The target was a glutaredoxin domain-containing protein from Acytosteliales.

Target sequence: MSNNNNNNINRPILQERSKHAVDLTNNYFPEVINEVEQNIKEHDVVVVGMAYNPFVKNIRKELTDAGVPFKYLEYGSYFSAWDKRLAIKMWSGYPTFPQVFKSGELLGGYDVASASIKDGSFKNSTPESSSK

Starting minibinder sequence: SKLKIKLRRQKIALKMMKKDLKKDSDDYKEIKLILKILEVMLERLNKGESEKDVLKEEIDYIESLKDDSDLIKDFRKFLKDELKEAEESEENQ

Computed backbone of the complex, before any changes:
């Protein structure tokens, strides 16, 4: 079977699911997903993470040091809220934290976001200066 | 063995995080300590020791440590919550 054309990768994405499977997914912590989606609309940069994760701590520090405004959303720790974090991974398709969003797009995790800060891709969103 | 499932899940997540950390960092040292405790707990549970006994003894061990970092405090809270659950299950029998 060929690649899923949406993302040009060899790993297929399952398309055929029963109504029950779809309904279960749609009802799995919808309030958490709605919260993330609302914040992505309201803030240019959003970091979704969990407590005590060193890469979450590091990207938050790097964004702060670079003067990039961001919203941080935290969902539990290694010992709590595993289910909420699972819901987020199911929704985004990204398997780890942090999950860093810029202008509503999931960029990736720590390595991608850190590189984007260094190369100026975050634009340092100011009204008077538009760097793309 | 709902407890065993939770401990195995935590062990997997913490082992993956540890791989990417510098060995001399505080985060690495704290995660390594928790992993050792999880491994001991799983071994004891696999040998048939009581969940209540294993939880009580590991909570006592953690409370005897001077290292009271936020991560260790959160792990301790998890163990105490599990002990309360184990005690409530026993009372309902």
């Amino acid at each position: 079977m060929s690649n899923n054309n949406n993302n040009n990768i060899n790993r297929p994405i399952l398309q055929e699911r029963s109504k029950h499977a779809v309904d279960l997914t749609n009802n799995y912590f919808p309030e958490v997903i709605n919260e993330v989606e609302q914040n992505i609309k309201e803030h240019d940069v959003v970091v979704v993470g969990m407590a005590y994760n060193p890469f979450v701590k590091n990207i938050r520090k790097e964004l702060t040091d670079a003067g990039v405004p961001f919203k941080y959303l935290e969902y539990g720790s290694y010992f709590s809220a595993w289910d909420k974090r699972l819901a987020i991974k199911m929704w985004s398709g990204y398997p780890t934290f942090p999950q860093v969003f810029k202008s509503g797009e999931l960029l990736g995790g720590y390595d991608v976001a850190s590189a984007s800060i260094k190369d100026g891709s975050f634009k340092n969103s100011t009204p008077e200066s538009s760097s793309k | 063995s709902k407890l065993k499932i939770k401990l195995r899940r935590q062990k997997i997540a913490l082992k993956m995080m540890k791989k990417d950390l510098k060995k001399d960092s505080d985060d690495y040292k704290e995660i390594k300590l928790i992993l050792k405790i999880l491994e001991v707990m799983l071994e004891r549970l696999n040998k048939g020791e009581s969940e209540k006994d294993v939880l009580k003894e590991e909570i006592d061990y953690i409370e005897s440590l001077k290292d009271d970092s936020d991560l260790i405090k959160d792990f301790r809270k998890f163990l105490k919550d599990e002990l309360k659950e184990a005690e409530e299950s026993e009372e309902n029998q």

All structures and effects reported here were computed by a predictive model, and none was measured.

## Design 1: R9->E

Here R9->E sharply lowered predicted binding. In the starting design, the first incumbent, R9 on binder helix 1 lay against target W82, whereas glutamate made no lasting contact. Arginine's long, positive side chain probably suited the indole ring better than a shorter, negative one.

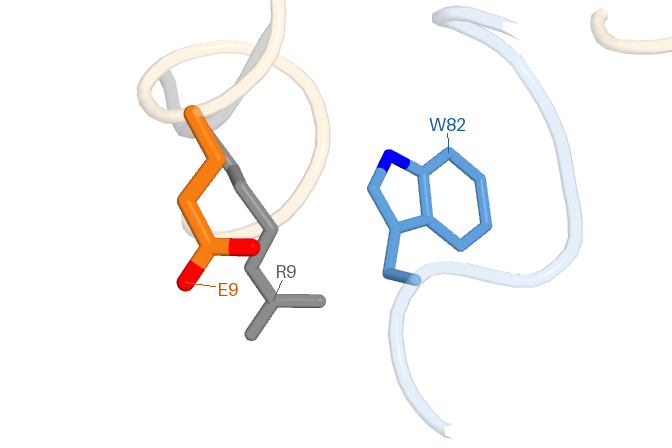
R9->E beside target W82, with the old side chain gray, the new one orange and target residues blue. Dashes in these pictures mark polar contacts in a single prediction; the text follows the consensus of the predictions, so the two can differ.

## Design 2: F78->W

Engineered into the incumbent, F78->W greatly loosened modelled binding. Both rings, on binder helix 4, met target F79. With tryptophan, binder Q10 gained a hydrogen bond to the backbone of target Y78, but binder I34 lost touch with target F79. The larger ring may have disturbed the packing there.

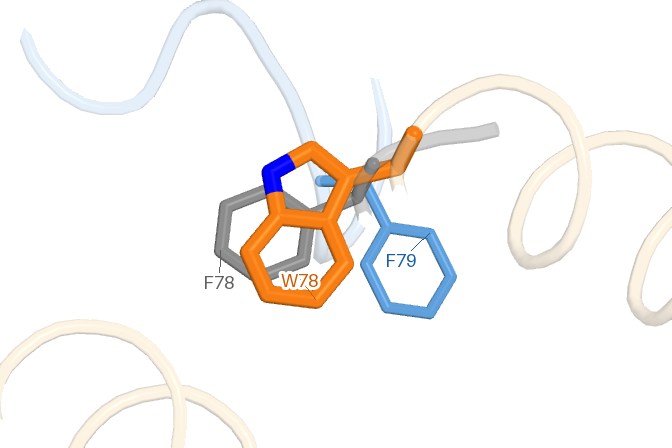
F78->W beside target F79.

## Design 3: R9->E, A13->G, L71->I

This variant was computed to bind far less strongly than the incumbent. Binder A13 had grazed target Y78, and binder L71 had rested against target Y52 and F79. The model could not place the variant reliably, so its contacts were unknown. R9->E, already costly alone, could have accounted for the loss.

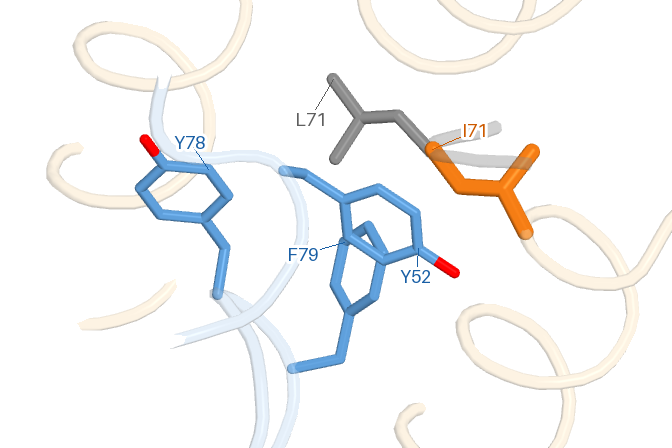
L71->I with target Y52, Y78 and F79.

## Design 4: L21->A, D70->N, L71->Q

These substitutions were expected to make binding much less avid than the incumbent's. Binder L21, in a loop, had covered target P54, while D70 and L71 on binder helix 4 had met target Y52. No dependable complex emerged. Giving up both greasy leucines was a plausible cause, though no substitution was isolated.

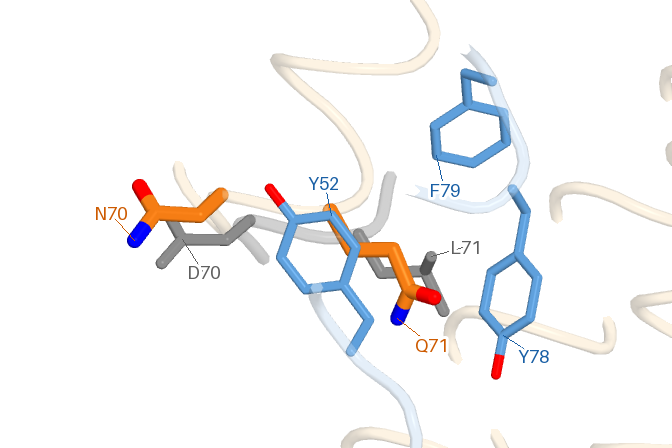
L71->Q and D70->N with target Y52, Y78 and F79.

## Design 5: D74->L

The binder bearing D74->L badly underperformed the incumbent in the prediction. D74, on binder helix 4, had touched target Y52 and F79 and hydrogen-bonded to target S77. Leucine cannot make that bond and is bulkier, but without a trustworthy placement the cause stayed open.

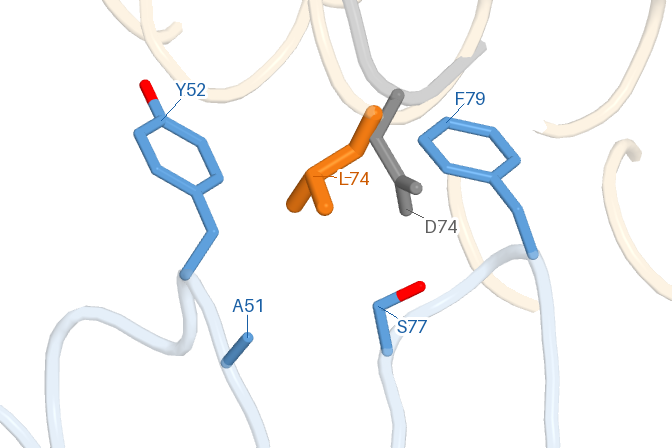
D74->L with target A51, Y52, S77 and F79.

## Design 6: A13->M

Relative to the incumbent, A13->M gave a much poorer predicted binder. Alanine on binder helix 1 had only brushed target Y78. A longer side chain might have added contact, yet the variant found no convincing position, leaving the loss unexplained.

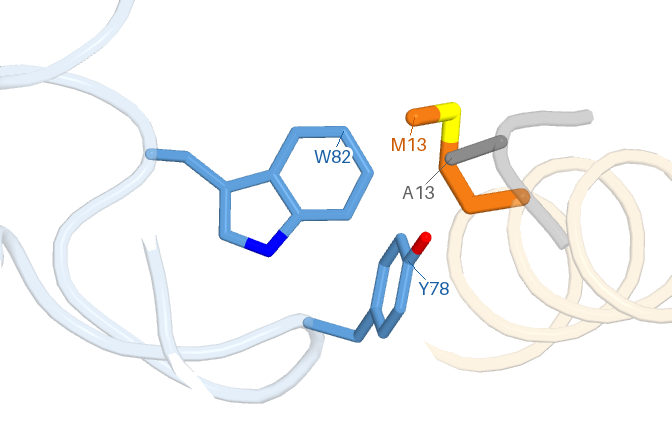
A13->M near target Y78 and W82.

## Design 7: L71->E

Here L71->E steeply lowered computed binding. Binder L71 had sat against target Y52 and F79, and the variant could not be placed with confidence. Burying a carboxylate among aromatic rings probably cost hydration with little in return.

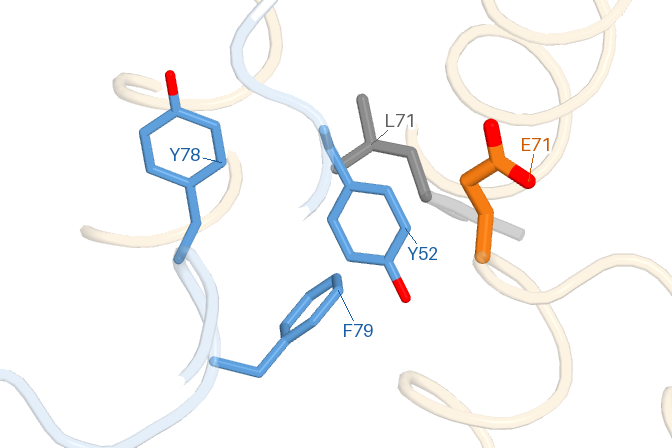
L71->E with target Y52, Y78 and F79.

## Design 8: L21->V

Introduced into the incumbent, L21->V loosened predicted binding. Valine in the binder's loop still reached target P54, as leucine had. The contacts therefore did not explain the drop, though a shorter side chain may have fitted the proline less closely.

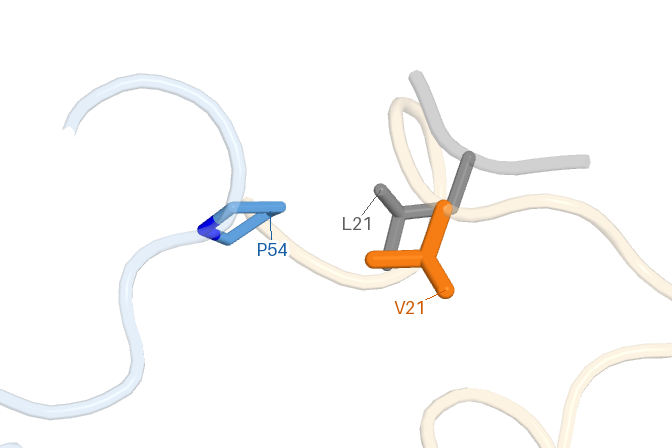
L21->V beside target P54.

## Design 9: D20->N, L21->F, D70->Q

This variant was modelled as binding less strongly than the incumbent. Binder N20, F21 and Q70 kept their respective partners, target F55, P54 and Y52, and both Q70's backbone and binder D74 gained hydrogen bonds to target Y52. However, D74 lost its bond to target S77, and binder D27 its salt bridge to target K57. The new bonds apparently did not compensate.

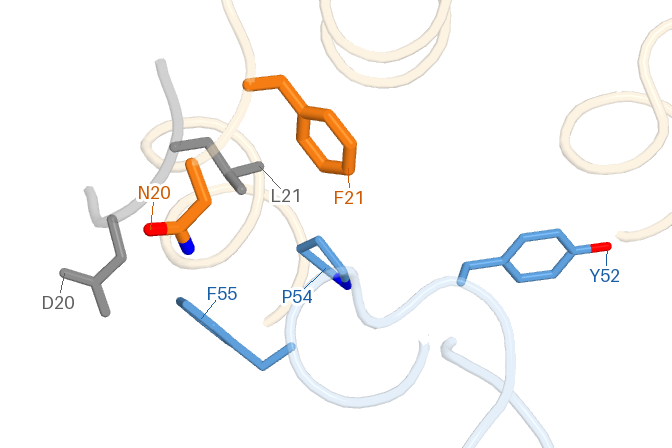
D20->N and L21->F with target Y52, P54 and F55.

## Design 10: F78->Y

The F78->Y variant was expected to bind far less avidly than the incumbent. The binder's new tyrosine still met target F79, and binder A13 gained contact with target W82, so the contacts offered no explanation. Since tryptophan had also fared poorly, this position seemed to prefer a plain ring without added bulk or polarity.

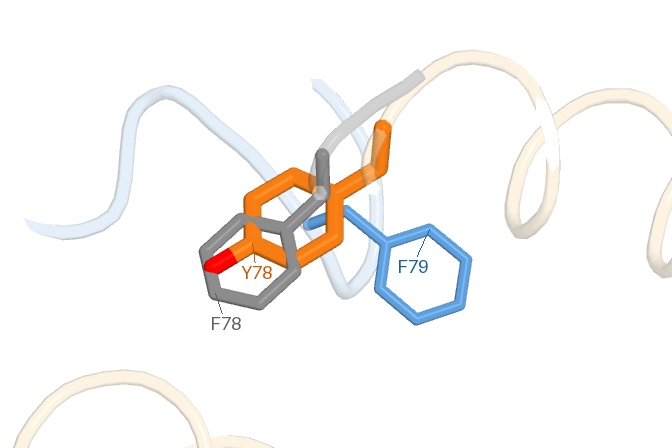
F78->Y beside target F79.

## Design 11: I34->M, L71->Y, D74->Y

The binder bearing these substitutions was predicted to fall far short of the incumbent. On binder helix 2, M34 lost isoleucine's contact with target F79. Binder Y71 kept only target Y52, and binder Y74 only target F79. Binder A13 and D20 found new partners, but binder R9, L14 and D27 let go of target W82, Y78 and K57, respectively. The added bulk may have shifted the whole binder.

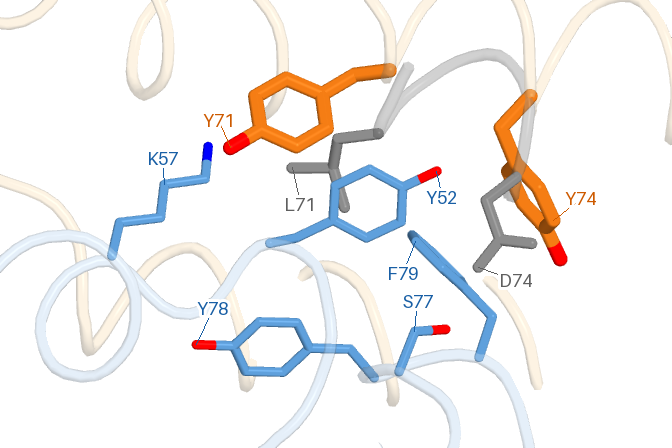
D74->Y and L71->Y with target Y52, K57, S77, Y78 and F79.

## Design 12: L71->I

Relative to the incumbent, L71->I made a better predicted binder and was carried forward. Binder I71 kept leucine's contacts with target Y52 and F79 and added target Y78. Branching closer to the backbone apparently fitted this aromatic cluster better at the same size. Its benefit had been hidden by the other substitutions in design 3.

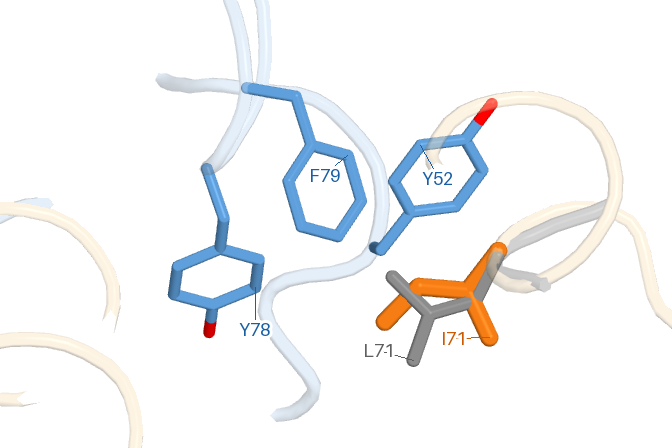
L71->I with target Y52, Y78 and F79.

## Design 13: I34->T

Here I34->T lowered modelled binding relative to the new incumbent. Threonine on binder helix 2 still touched target F79. Being smaller and polar, it probably offered that ring a poorer surface than isoleucine had.

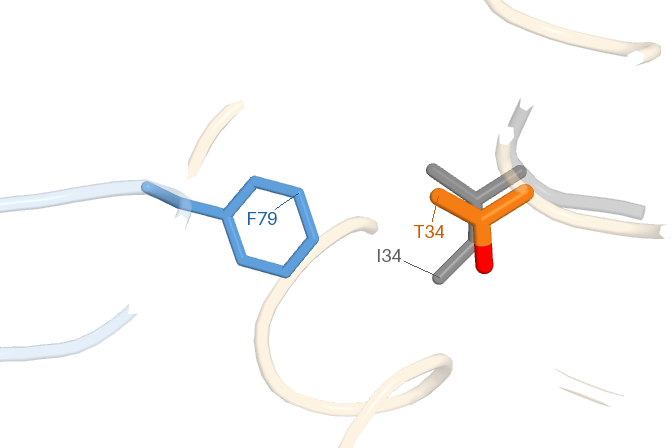
I34->T beside target F79.

## Design 14: M17->A

Engineered into the incumbent, M17->A roughly preserved predicted binding and was not kept. Methionine on binder helix 1 had spanned target P54 and F55, whereas alanine met target Y78. Either the new contact compensated or methionine had contributed little.

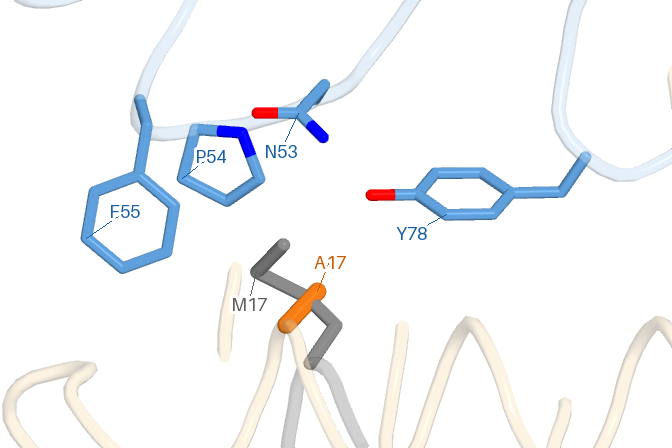
M17->A with target N53, P54, F55 and Y78.

## Design 15: R9->W, Q10->M, A13->Y

This variant was computed to bind less strongly than the incumbent. On binder helix 1, W9 kept target W82, M10 added W82 to glutamine's contact with target F79, and Y13 reached target M50 as well as Y78. Binder M17 also gained target Y78, while binder D27 left target P54. The contacts did not clearly explain the decline, and wider hydrophobic coverage was evidently not enough.

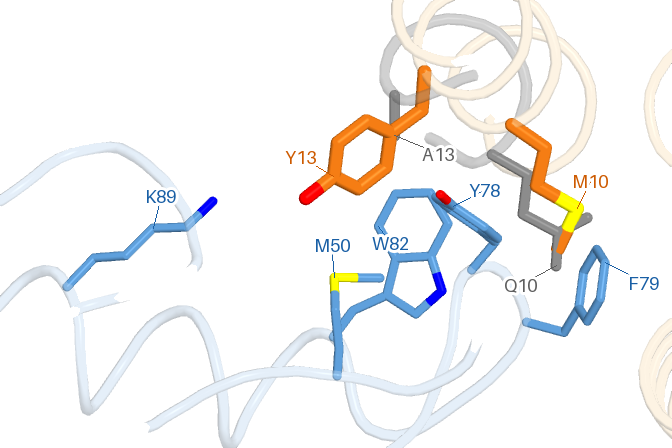
Q10->M and A13->Y with target M50, Y78, F79, W82 and K89.

## Design 16: L21->F, D27->E, F75->Y

These substitutions were expected to leave the binder far less avid than the incumbent. Binder F21 and Y75 retained target P54 and F79, respectively. On binder helix 2, however, E27 merely grazed target K57, without aspartate's salt bridge or its contact with target P54. Binder M17 moved from target P54 and F55 to Y52 and Y78, and binder D70 left target Y52. A weakened hold around the proline may have mattered, but blame could not be divided.

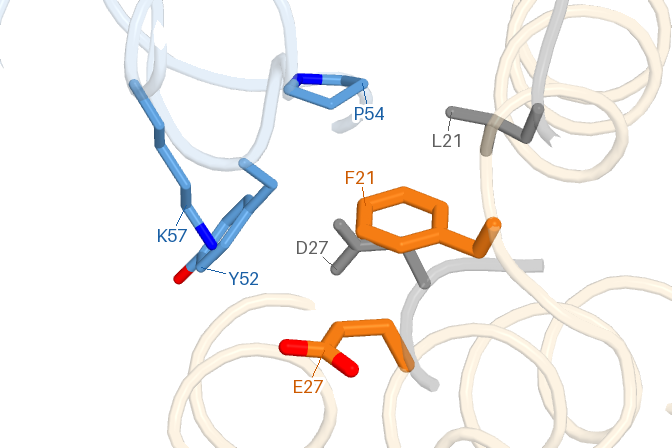
D27->E and L21->F with target Y52, P54 and K57.

## Design 17: M17->D, D20->K, D70->P

The binder bearing these substitutions outperformed the incumbent in the prediction and replaced it. Binder D17 gave up target P54 but hydrogen-bonded to target N53 and Y78 while lying against F55 and Y78. Binder K20 stayed on target F55, and binder P70 stayed on target Y52, though without the incumbent's backbone hydrogen bond. Binder L21 gained target F55, and binder I31 gained target P54. Pairing a carboxylate with amide and hydroxyl donors plausibly helped, although the credit was shared.

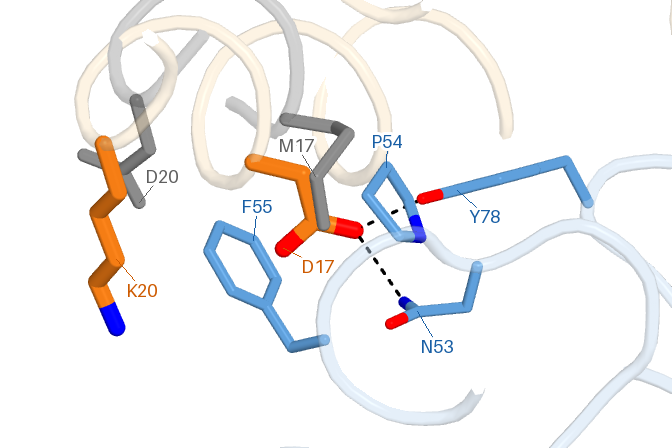
M17->D and D20->K with target N53, P54, F55 and Y78.

## Design 18: I31->V

Relative to the incumbent, I31->V produced a poorer predicted binder. Isoleucine on binder helix 2 had reached target P54, whereas valine held no stable contact. Shorter by a methyl group, it probably could not span the gap.

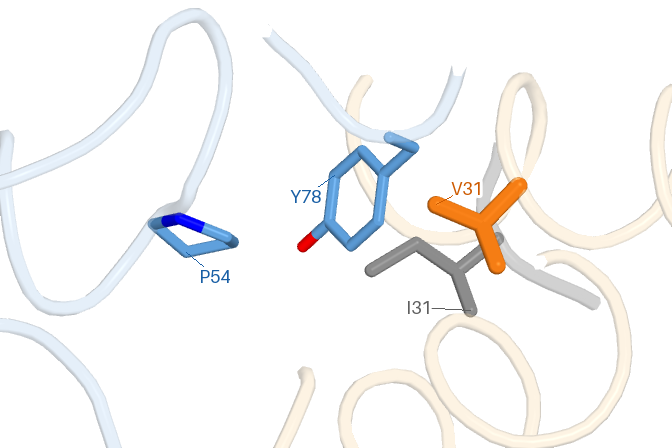
I31->V with target P54 and Y78.

## Design 19: Q10->S, A13->G, D74->G

Here Q10->S, A13->G and D74->G together raised predicted binding and were kept. Binder S10 retained target F79 and added a hydrogen bond to the backbone of target Y78. Binder G13 only skimmed target Y78, and binder G74 only skimmed target Y52 and F79, with no bond to S77. Meanwhile, binder K6 reached target W82, and binder R9 formed a salt bridge with target D83. Smaller residues may have let the helices settle closer, though none was tested alone.

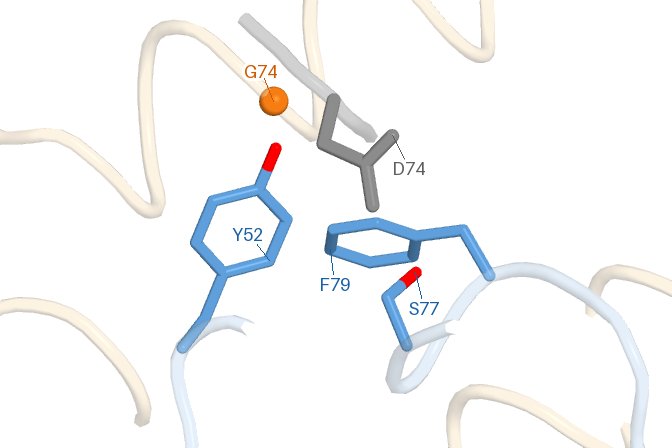
D74->G with target Y52, S77 and F79.

## The resulting binder

Design 19 was the best overall, with a confidently modelled interface and far stronger predicted binding than the start. It carried Q10->S, A13->G, M17->D, D20->K, D70->P, L71->I and D74->G.

Final sequence: SKLKIKLRRSKIGLKMDKKKLKKDSDDYKEIKLILKILEVMLERLNKGESEKDVLKEEIDYIESLKDDSPIIKGFRKFLKDELKEAEESEENQ

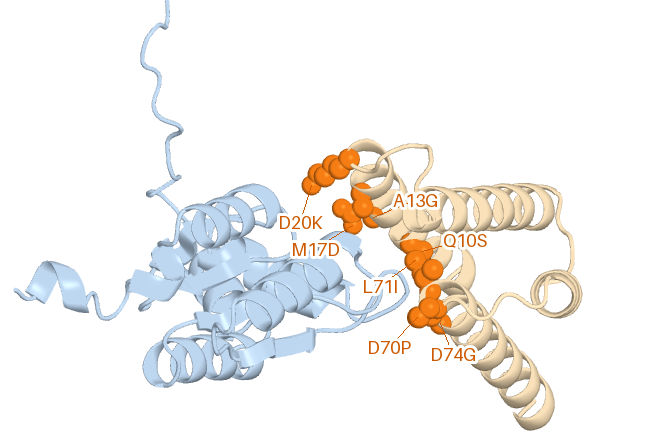
The final complex, with the target pale blue, the binder pale orange and side chains that differ from the start as orange spheres.

## What the predictions favored

The predictions favored closely fitted nonpolar side chains around target Y52, Y78 and F79: binder I71, I34 and F78, accompanied by L14, P70 and F75. Target P54 and F55 were best covered by binder L21 and I31, with K20 alongside.

The favored polar residues had specific partners. Binder R9 met target W82 and D83, binder D27 paired with target K57, binder D17 bonded to target N53 and Y78, and binder S10 bonded to the backbone of target Y78. Glycines at binder positions 13 and 74 did well in combination with S10, so the bond to target S77 was dispensable in that setting.

On the binder, the predictions argued against glutamate at 9 or 71, tyrosine or tryptophan at 78, shorter side chains at 21, 31 or 34, and bulky ones at 13 or 74. Fit appeared to matter more than added size.